Our target is a zinc-finger domain-containing protein of the IS204/IS1001/IS1096/IS1165 transposase family, from Methanoregulaceae, and the binder is a 64-residue miniprotein.

Target sequence: MIDNPKENAKNVPRTIARKYLVPNMLVDIIQSAICGFEGKKFENLASCPFCRGEVTGYDYKKRHFASIIGPGGTRTIEVHVKRFSCRQCGRISAAEAPFYPDTRVGRPVVDLCITLSEKMPYHRTARVLEQMGLAIDRGSVRNYARRDIGPIPCTDIYGFRIPMSVITLSLYPRGG

Starting binder: DDEEEKKELAKKLAKLAKKLIKKYKGNPDAARFLKILAKMIKESPDDFKKKSLKKLIKELKKYA

This is the structural model for those sequences.
């Protein structure tokens, strides 16, 4: 994209065209980070969040983390979240896991919706996410991008605001 | 001068990523991610701002 200004009046404006182009290497790093969650287990819950009582293991639930667009169709990335039963109140609670409340995708995907939308409209964010290979509808992008979850550490890569959660969460479980 | 400093930061970040790849060899997902990051920096250094390279170095050092 991009030619001289007169010819470009027939084409995509220079500024908009660069915002929409996602280099293949950025796609690779985003997908590598997201796919690294496939099958991960989250098992940490110290006590009942309702009454602070002692908890015991109950079961595991699969949670949808992300959907990846591939040549054979959409691939679902799922994680396993342990649930616990409270010995005191009997309520069932889930382990700490990388999800915000009332969301249907993992925290890094929500963070991407927010940080990308800092500099572009929601519909362009949706197109950028689609180029990154993330299957997420425009309504969900708008819903998540409007959330106030506080400051999200991020860095600029290829002109896109990429949340550090994409970069750092895949580096667990070890410090050493 | 800024381009020279940016090249030095890119080299430092790539070296840090390679060091972390060795440390995280028991975590294949982390190692793969770090290999892609190192390749991205090596092949497209001009697509990174100096400030972004500094942030990446700072954050990745926490895991070294």
């Amino acid at each position: 994209m991009i030619d001289n200004p007169k010819e470009n009046a027939k084409n995509v404006p220079r500024t908009i065209a660069r915002k929409y182009l996602v280099p293949n290497m950025l796609v690779d790093i985003i997908q590598s980070a997201i796919c690294g969650f496939e099958g991960k287990k989250f098992e940490n819950l110290a006590s009942c969040p309702f009454c602070r009582g002692e908890v015991t293991g109950y079961d595991y639930k699969k949670r949808h983390f992300a959907s990846i667009i591939g040549p054979g169709g959409t691939r679902t990335i799922e994680v396993h979240v342990k649930r616990f039963s409270c010995r005191q109140c009997g309520r069932i609670s889930a382990a700490e896991a990388p999800f915000y409340p009332d969301t249907r995708v993992g925290r890094p995907v929500v963070d991407l919706c927010i940080t990308l939308s800092e500099k572009m409209p929601y519909h362009r964010t949706a197109r950028v996410l689609e180029q990154m290979g993330l299957a997420i509808d425009r309504g969900s992008v708008r819903n998540y991008a409007r959330r106030d979850i506080g400051p999200i550490p991020c860095t600029d890569i290829y002109g896109f605001r990429i949340p550090m959660s994409v970069i750092t969460l895949s580096l667990y479980p070890r410090g050493g | 001068d800024d381009e020279e400093e940016k090249k030095e930061l890119a080299k430092k970040l790539a070296k840090l990523a390679k060091k972390l790849i060795k440390k995280y060899k028991g975590n294949p997902d982390a190692a793969r991610f770090l290999k892609i990051l190192a390749k991205m920096i090596k092949e497209s250094p001009d697509d990174f701002k100096k400030k972004s390279l500094k942030k990446l170095i700072k954050e990745l050092k926490k895991y070294a």

Structures and outcomes alike are computed, not measured: each effect I report rests on how favorably a structure prediction model rates the interface.

Trial 1 makes two replacements in the binder, K39L on helix 2 and S52M on helix 3. The model says the pair weakens the interface with the target. In the parent, the binder's Lys39 packs against the target's Met25. Ser52 does more: its backbone hydrogen-bonds to the target's Thr155, and its side chain hydrogen-bonds to the backbone of Asp156. The variant has no dependable placement, so there are no new contacts to read. A likely factor is that methionine cannot offer serine's side-chain hydrogen bond, but K39L could matter too. The parent stays.

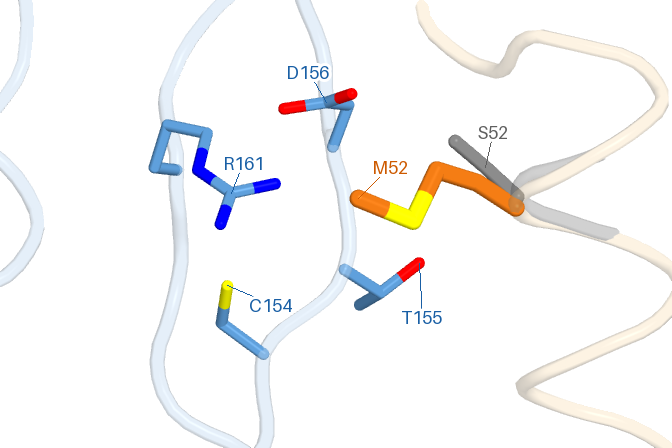
Close-up of S52M laid onto the earlier design's pose, with the old side chain in gray, the new one in orange and the target's Cys154, Thr155, Asp156 and Arg161 in blue. Only one of the repeated predictions is pictured each time, with dashes for its possible hydrogen bonds; the description keeps to bonds found in a majority of the models.

Trial 2 takes the same parent and brings in K23A and Y24Q, neighbors on helix 1. Annotation for the pair: affinity-neutral, as predicted. Lys23 had no steady contact with the target, and Ala23 only grazes Gly176. Tyr24 packed on the target's Leu171; Gln24 still does, while also packing on Tyr172 and hydrogen-bonding through its side chain to that residue's backbone. Nearby, the binder's Gly26 and Asn27 pick up hydrogen bonds, and Leu34 lets go of Leu171. Polar gains may simply be paying for lost packing. The parent stays.

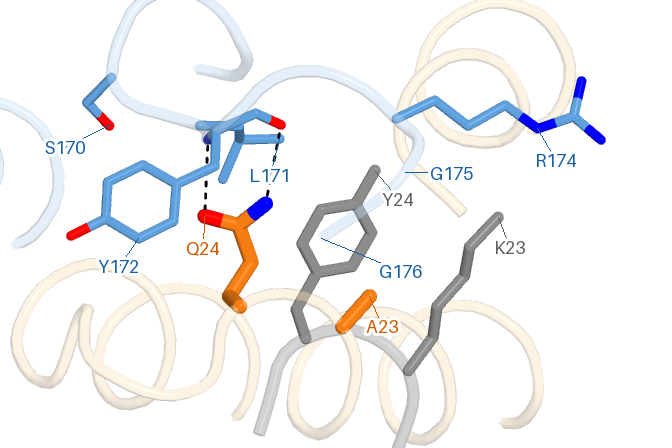
Close-up of K23A and Y24Q, with the target's Ser170, Leu171, Tyr172, Arg174, Gly175 and Gly176.

Trial 3 tests Y24Q alone. Its interface is predicted to rate about equal to the parent's. Gln24 makes the same contacts as before, with Leu171 and Tyr172. Around it, the binder's Asn27 now hydrogen-bonds through its side chain to the backbone of the target's Gly36, Phe33 reaches Ser32, and Asp29 shifts from Gly36 to Cys35. So glutamine seems an acceptable stand-in for tyrosine here, probably because it can add a hydrogen bond where it gives up an aromatic ring. The parent is still the starting design.

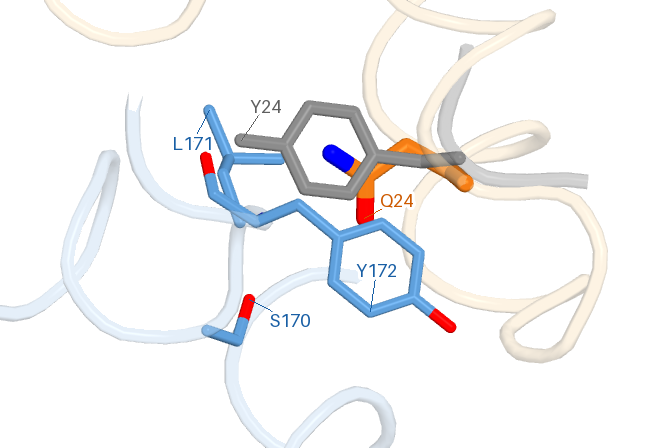
Close-up of Y24Q, with the old binder laid onto the new pose and the target's Ser170, Leu171 and Tyr172 drawn.

Trial 4 changes four positions at once: Y24L on helix 1, and A30H, R32N and I36L on helix 2. If these were made, binding to the target would probably be compromised. In the parent, Tyr24 packs on Leu171, Ala30 only brushes Ser170 and Leu171, Arg32 hydrogen-bonds to the target's Ser32, and Ile36 packs on Asp28 and Ile29. The model finds no trustworthy pose for the variant. Asparagine is shorter than arginine and may not reach Ser32, but with four replacements together, none can be singled out. The parent stays.

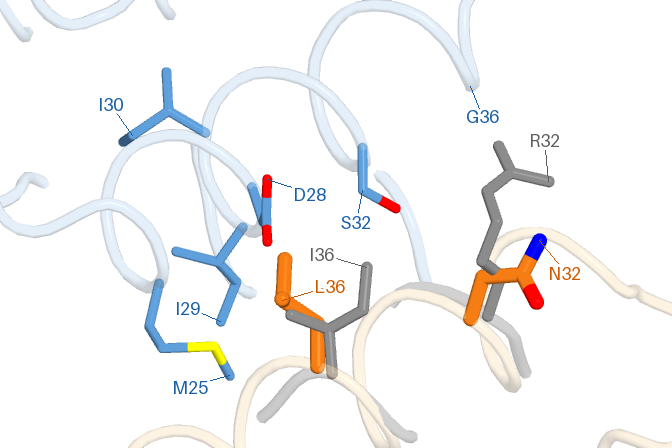
Close-up of R32N and I36L laid onto the earlier design's pose, with the target's Met25, Asp28, Ile29, Ile30, Ser32 and Gly36.

Trial 5 pairs R32H on helix 2 with E59M on helix 3. The predicted binding outcome, with the parent as the point of comparison, is a loss. Arg32 gives up its place beside the target's Ser32, and Glu59 its packing against Met164. Again the variant cannot be placed with confidence, so the contacts don't explain the result. Methionine next to Met164 sounds reasonable on paper, which is a good reminder that a plausible swap can still be predicted to fail in company. The parent stays.

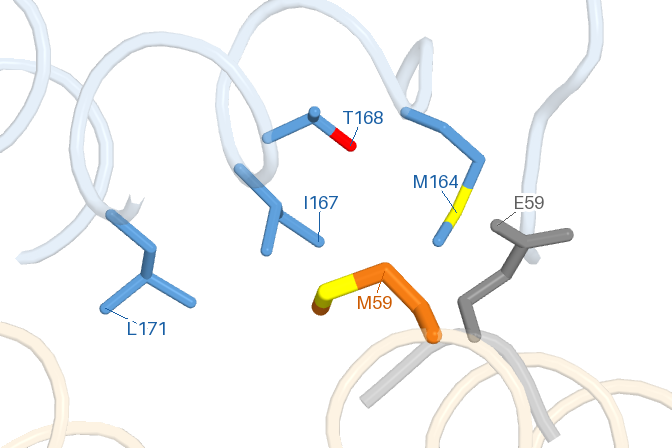
Close-up of E59M, with the target's Met164, Ile167, Thr168 and Leu171.

Trial 6 is a single replacement, D47S, in the loop between helices 2 and 3. As a result, predicted affinity increases, and by a large margin. Asp47 packed on the target's Tyr158. Ser47 still packs there, and its backbone now also hydrogen-bonds with the backbone of Tyr158. Over on helix 2, the backbone of Phe33 gains a hydrogen bond to Ser32. Serine is smaller than aspartate and carries no charge, which may let the loop settle closer to the target. This design becomes the new parent.

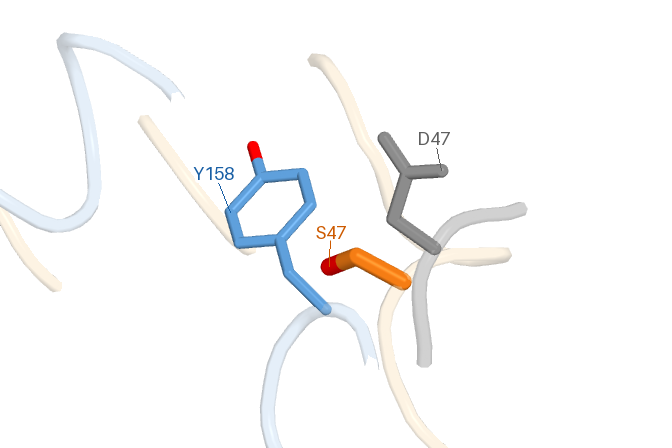
Close-up of D47S, with the target's Tyr158.

Trial 7 puts two large aromatics on helix 2, D29W and I36F. The model says they weaken the interface with the target. The direct contacts actually grow: Trp29 keeps Gly36 and adds Ser32 and Cys35, while Phe36 keeps Asp28 and Ile29 and adds Ser32. But the new backbone hydrogen bond from Phe33 to Ser32 disappears, and Lys39 no longer packs on Met25. Perhaps the extra bulk shifts the helix, though the trial can't say which aromatic is responsible. The parent keeps D47S and nothing more.

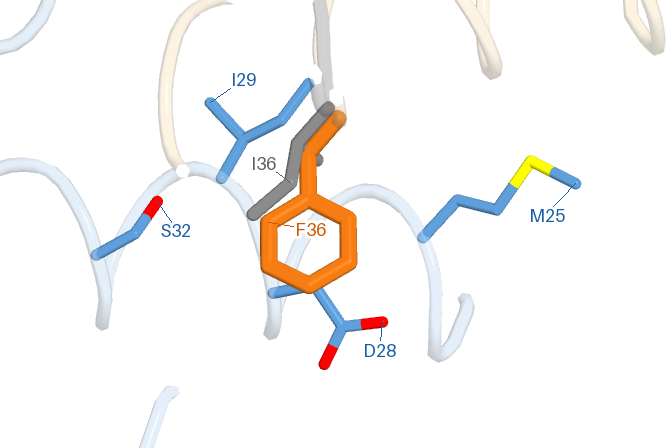
Close-up of I36F, with the target's Met25, Asp28, Ile29 and Ser32.

Trial 8 replaces two more helix 2 residues, F33M and M40I. Annotation for this pair: affinity-enhancing, by prediction. Met33 keeps Phe33's packing on Ile29, Ser32, Ala33 and Ile167 and adds Leu171, though its backbone bond to Ser32 goes. Ile40 holds on to Met25 and Tyr158 but drops Ile29 and Ile157. Elsewhere, Asp29 forms a salt bridge with the target's Arg75, and Ser44 loses Tyr158. A slimmer, unbranched side chain at 33 may fit better among these greasy neighbors, but the two replacements came together. Both are carried forward in the new parent.

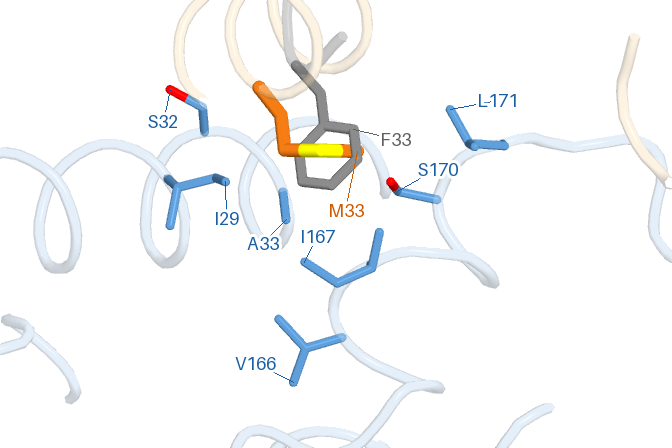
Close-up of F33M, with the target's Ile29, Ser32, Ala33, Val166, Ile167, Ser170 and Leu171.

Trial 9 makes I36T on helix 2 and E59Y on helix 3. The interface is predicted to rate better than the parent's. Thr36 keeps all of isoleucine's packing, on Met25, Asp28 and Ile29, and adds a hydrogen bond to Asp28. Tyr59 keeps Met164 and adds Pro153. Alongside, Arg32 forms a salt bridge with Asp28, and the backbone of Met33 bonds to Ser32 again. A small polar side chain plausibly suits a spot shared by greasy residues and an acid, although E59Y may deserve part of the credit. Both replacements join the parent.

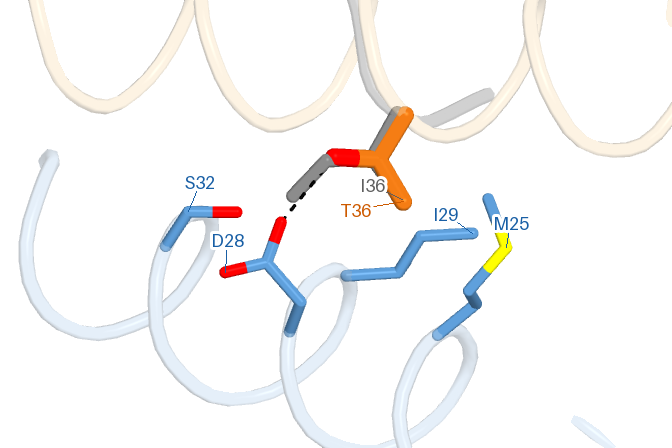
Close-up of I36T, with the target's Met25, Asp28, Ile29 and Ser32.

Trial 10 tries F48M in the loop and K62E on helix 3. If they were made, predicted binding would probably be untouched. Met48 packs on the target's Ile157, just as Phe48 did. Glu62 keeps the backbone hydrogen bond to Arg174 and adds a salt bridge with it, as opposite charges allow. Ser44 also returns to Tyr158, and Leu56 reaches Ile167. Why these extra contacts bring no predicted gain isn't clear from the contacts themselves. The parent stays.

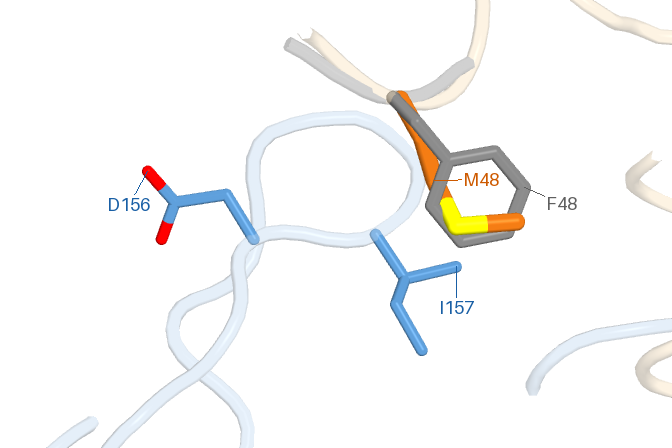
Close-up of F48M, with the target's Asp156 and Ile157.

Trial 11 combines D29N on helix 2 with S52L on helix 3. The predicted outcome, measured against the parent, is a loss. Asn29 keeps Cys35 but drops Gly36. Leu52 packs on Thr155 and Asp156, yet both of Ser52's hydrogen bonds are gone. The loop's backbone pairing between Ser47 and Tyr158 breaks as well, and Lys55 leaves Met164. Leucine has no polar group in its side chain to replace serine's bond, which may be part of the trouble. The parent stays.

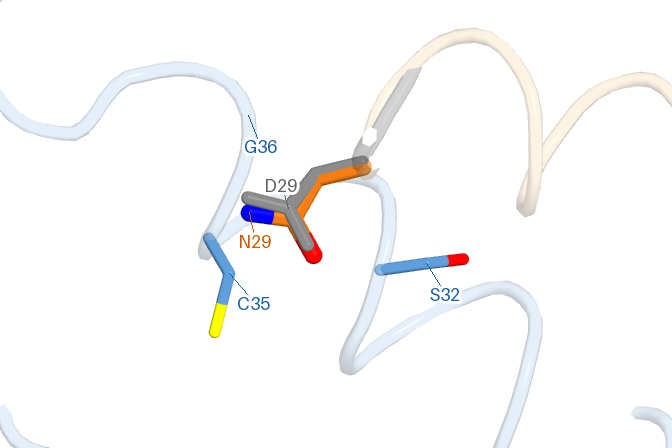
Close-up of D29N, with the target's Ser32, Cys35 and Gly36.

Trial 12 brings K39R and E43Q, both on helix 2. As a result, predicted affinity holds. Arg39 packs on the target's Met25 as Lys39 did, and Gln43 skims the same methionine as Glu43 did. Arginine keeps lysine's length and positive charge, so little change is what we might expect there. The parent stays.

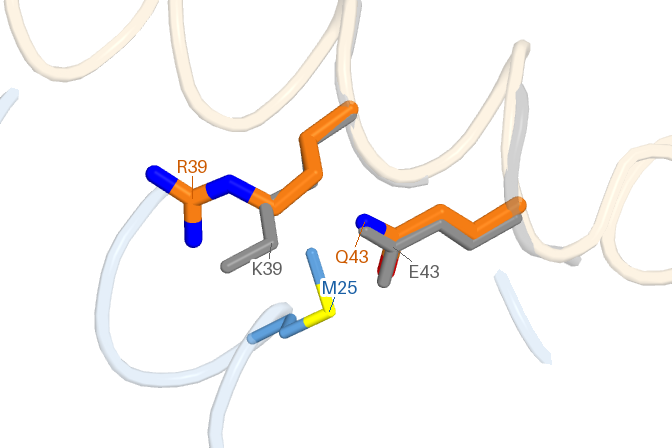
Close-up of K39R and E43Q, with the target's Met25.

Trial 13 returns to helix 2 with D29Y on its own. The model says it leaves the interface with the target intact. Tyr29 keeps Cys35 and Gly36 and adds Ser32. Met33 regains Leu171 and Tyr59 reaches Thr168, but Asn27 loses its hydrogen bond to the backbone of Gly36, and Met33 loses Ser32 altogether. The gains and losses seem to offset each other. The parent stays.

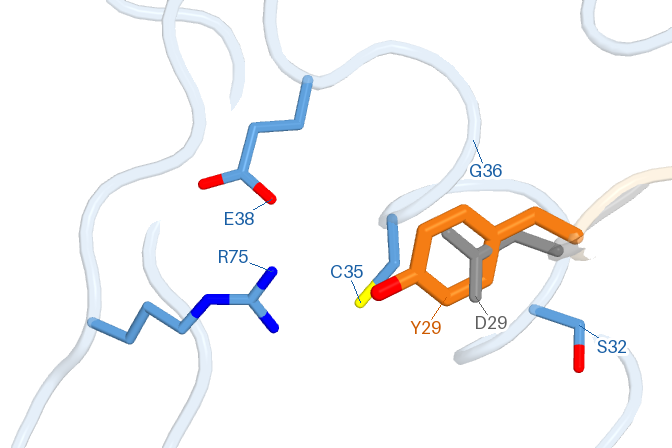
Close-up of D29Y, with the target's Ser32, Cys35, Gly36, Glu38 and Arg75.

Trial 14 makes four replacements: N27R in the first loop, L37I and I40L on helix 2, and K55T on helix 3. Annotation for the set: affinity-enhancing, as predicted. Arg27 trades one side-chain hydrogen bond, to the backbone of Gly36, for bonds to the backbones of Leu171, Pro173 and Gly175, and it packs on Gly176, despite sitting near the like-charged Lys40. Ile37 adds Ile167 to Ile29. Leu40 keeps Met25 and Tyr158 but not Ile29. Thr55 keeps Met164 and loses a hydrogen bond to the backbone of Cys154. Arginine's length probably helps it reach this stretch, but the set can't be untangled. All four pass into the new parent.

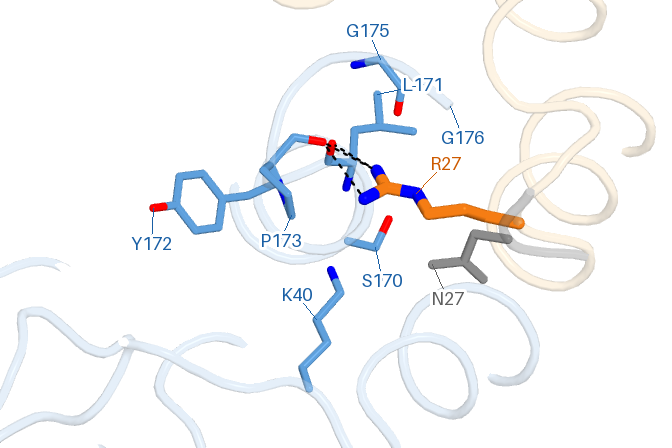
Close-up of N27R, with the target's Lys40, Ser170, Leu171, Tyr172, Pro173, Gly175 and Gly176.

Trial 15 pairs K23L on helix 1 with K49A in the second loop. The interface is predicted to rate about equal to the parent's. Lys23 packed on Gly175 and shared a backbone hydrogen bond with Gly176; Leu23 merely touches both. Lys49 sat near the target's Lys119, and Ala49 removes that repulsion while grazing Asp156. Relief at one end may be covering the loss at the other. The parent stays.

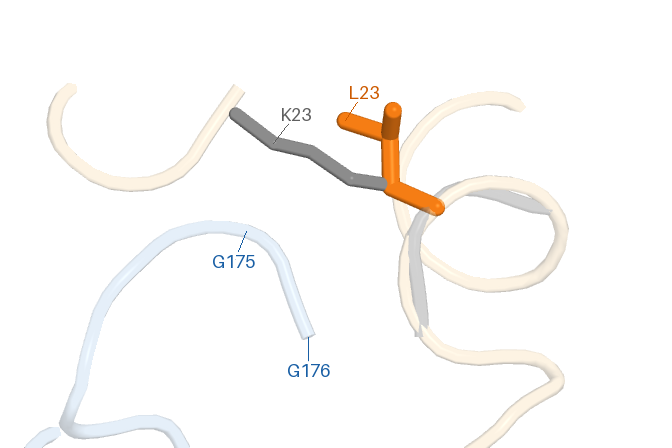
Close-up of K23L, with the target's Gly175 and Gly176.

Trial 16 makes M33F on helix 2 and F48Y in the loop. If they were made, binding would probably be badly compromised, a large predicted drop. Phe33 keeps Ile29 and Ile167 but loses Ala33, Leu171 and the backbone bond to Ser32. Tyr48 abandons Ile157 and just grazes Asp156. Arg27 also loses its bonds to the backbones of Leu171 and Pro173. Phenylalanine's rigid bulk may fit this version of the site poorly, but F48Y shares the blame. The parent stays.

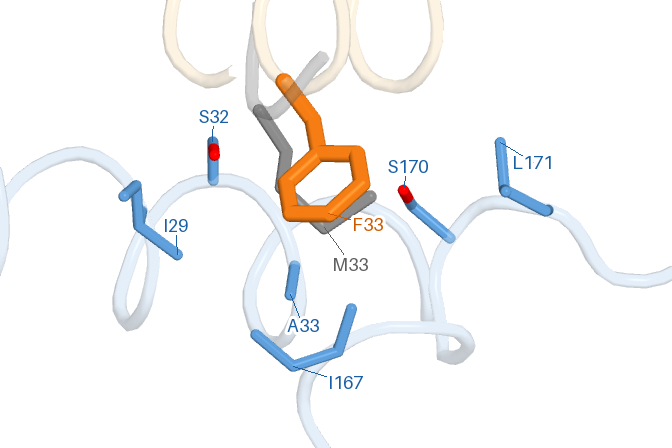
Close-up of M33F, with the target's Ile29, Ser32, Ala33, Ile167, Ser170 and Leu171.

That leaves the design from trial 14 as the overall best, predicted to be far better than the start.

Final binder: DDEEEKKELAKKLAKLAKKLIKKYKGRPDAARMLKTIAKLIKESPDSFKKKSLKTLIKYLKKYA

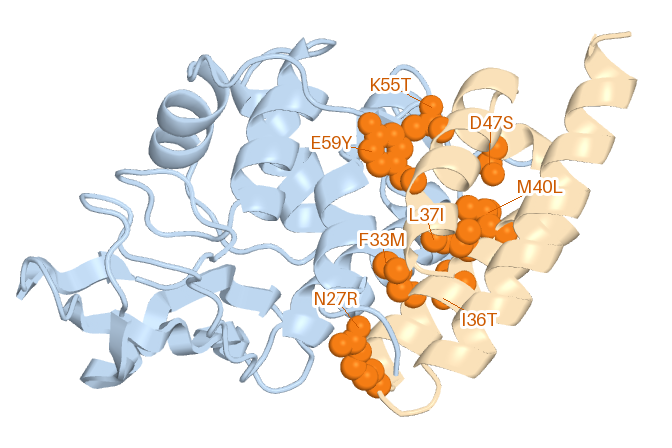
The whole final complex, with the target in pale blue, the binder in pale orange and the side chains that differ from the start as orange spheres.

So what do the predictions favor in a binder for this target? Along helix 2, they favor medium-sized apolar side chains at 33, 37 and 40, against the target's Met25, Ile29, Ile167 and Leu171, with threonine at 36 beside Asp28. Arginine at 32 is worth keeping for Ser32 and Asp28; both departures from it sat in losing groups. In the loops, a small uncharged serine at 47, beside Tyr158, is the clearest lesson, because it was tested alone. Position 48 wants a greasy side chain for Ile157, and methionine serves about as well as phenylalanine. A long arginine at 27 looks useful for the backbone around Leu171 to Gly175. On helix 3, keep serine at 52 for its hydrogen bonds, and tyrosine at 59 for Pro153 and Met164.

Other places are forgiving: 24 accepts glutamine, 29 accepts tyrosine, and 39 accepts arginine. What to avoid, with some doubt because partners were always present, is a greasy residue at 52, extra aromatic bulk at 29 and 36 together, and phenylalanine returning to 33 alongside tyrosine at 48. And more contacts alone don't guarantee a better prediction; the ones already there have to survive the change.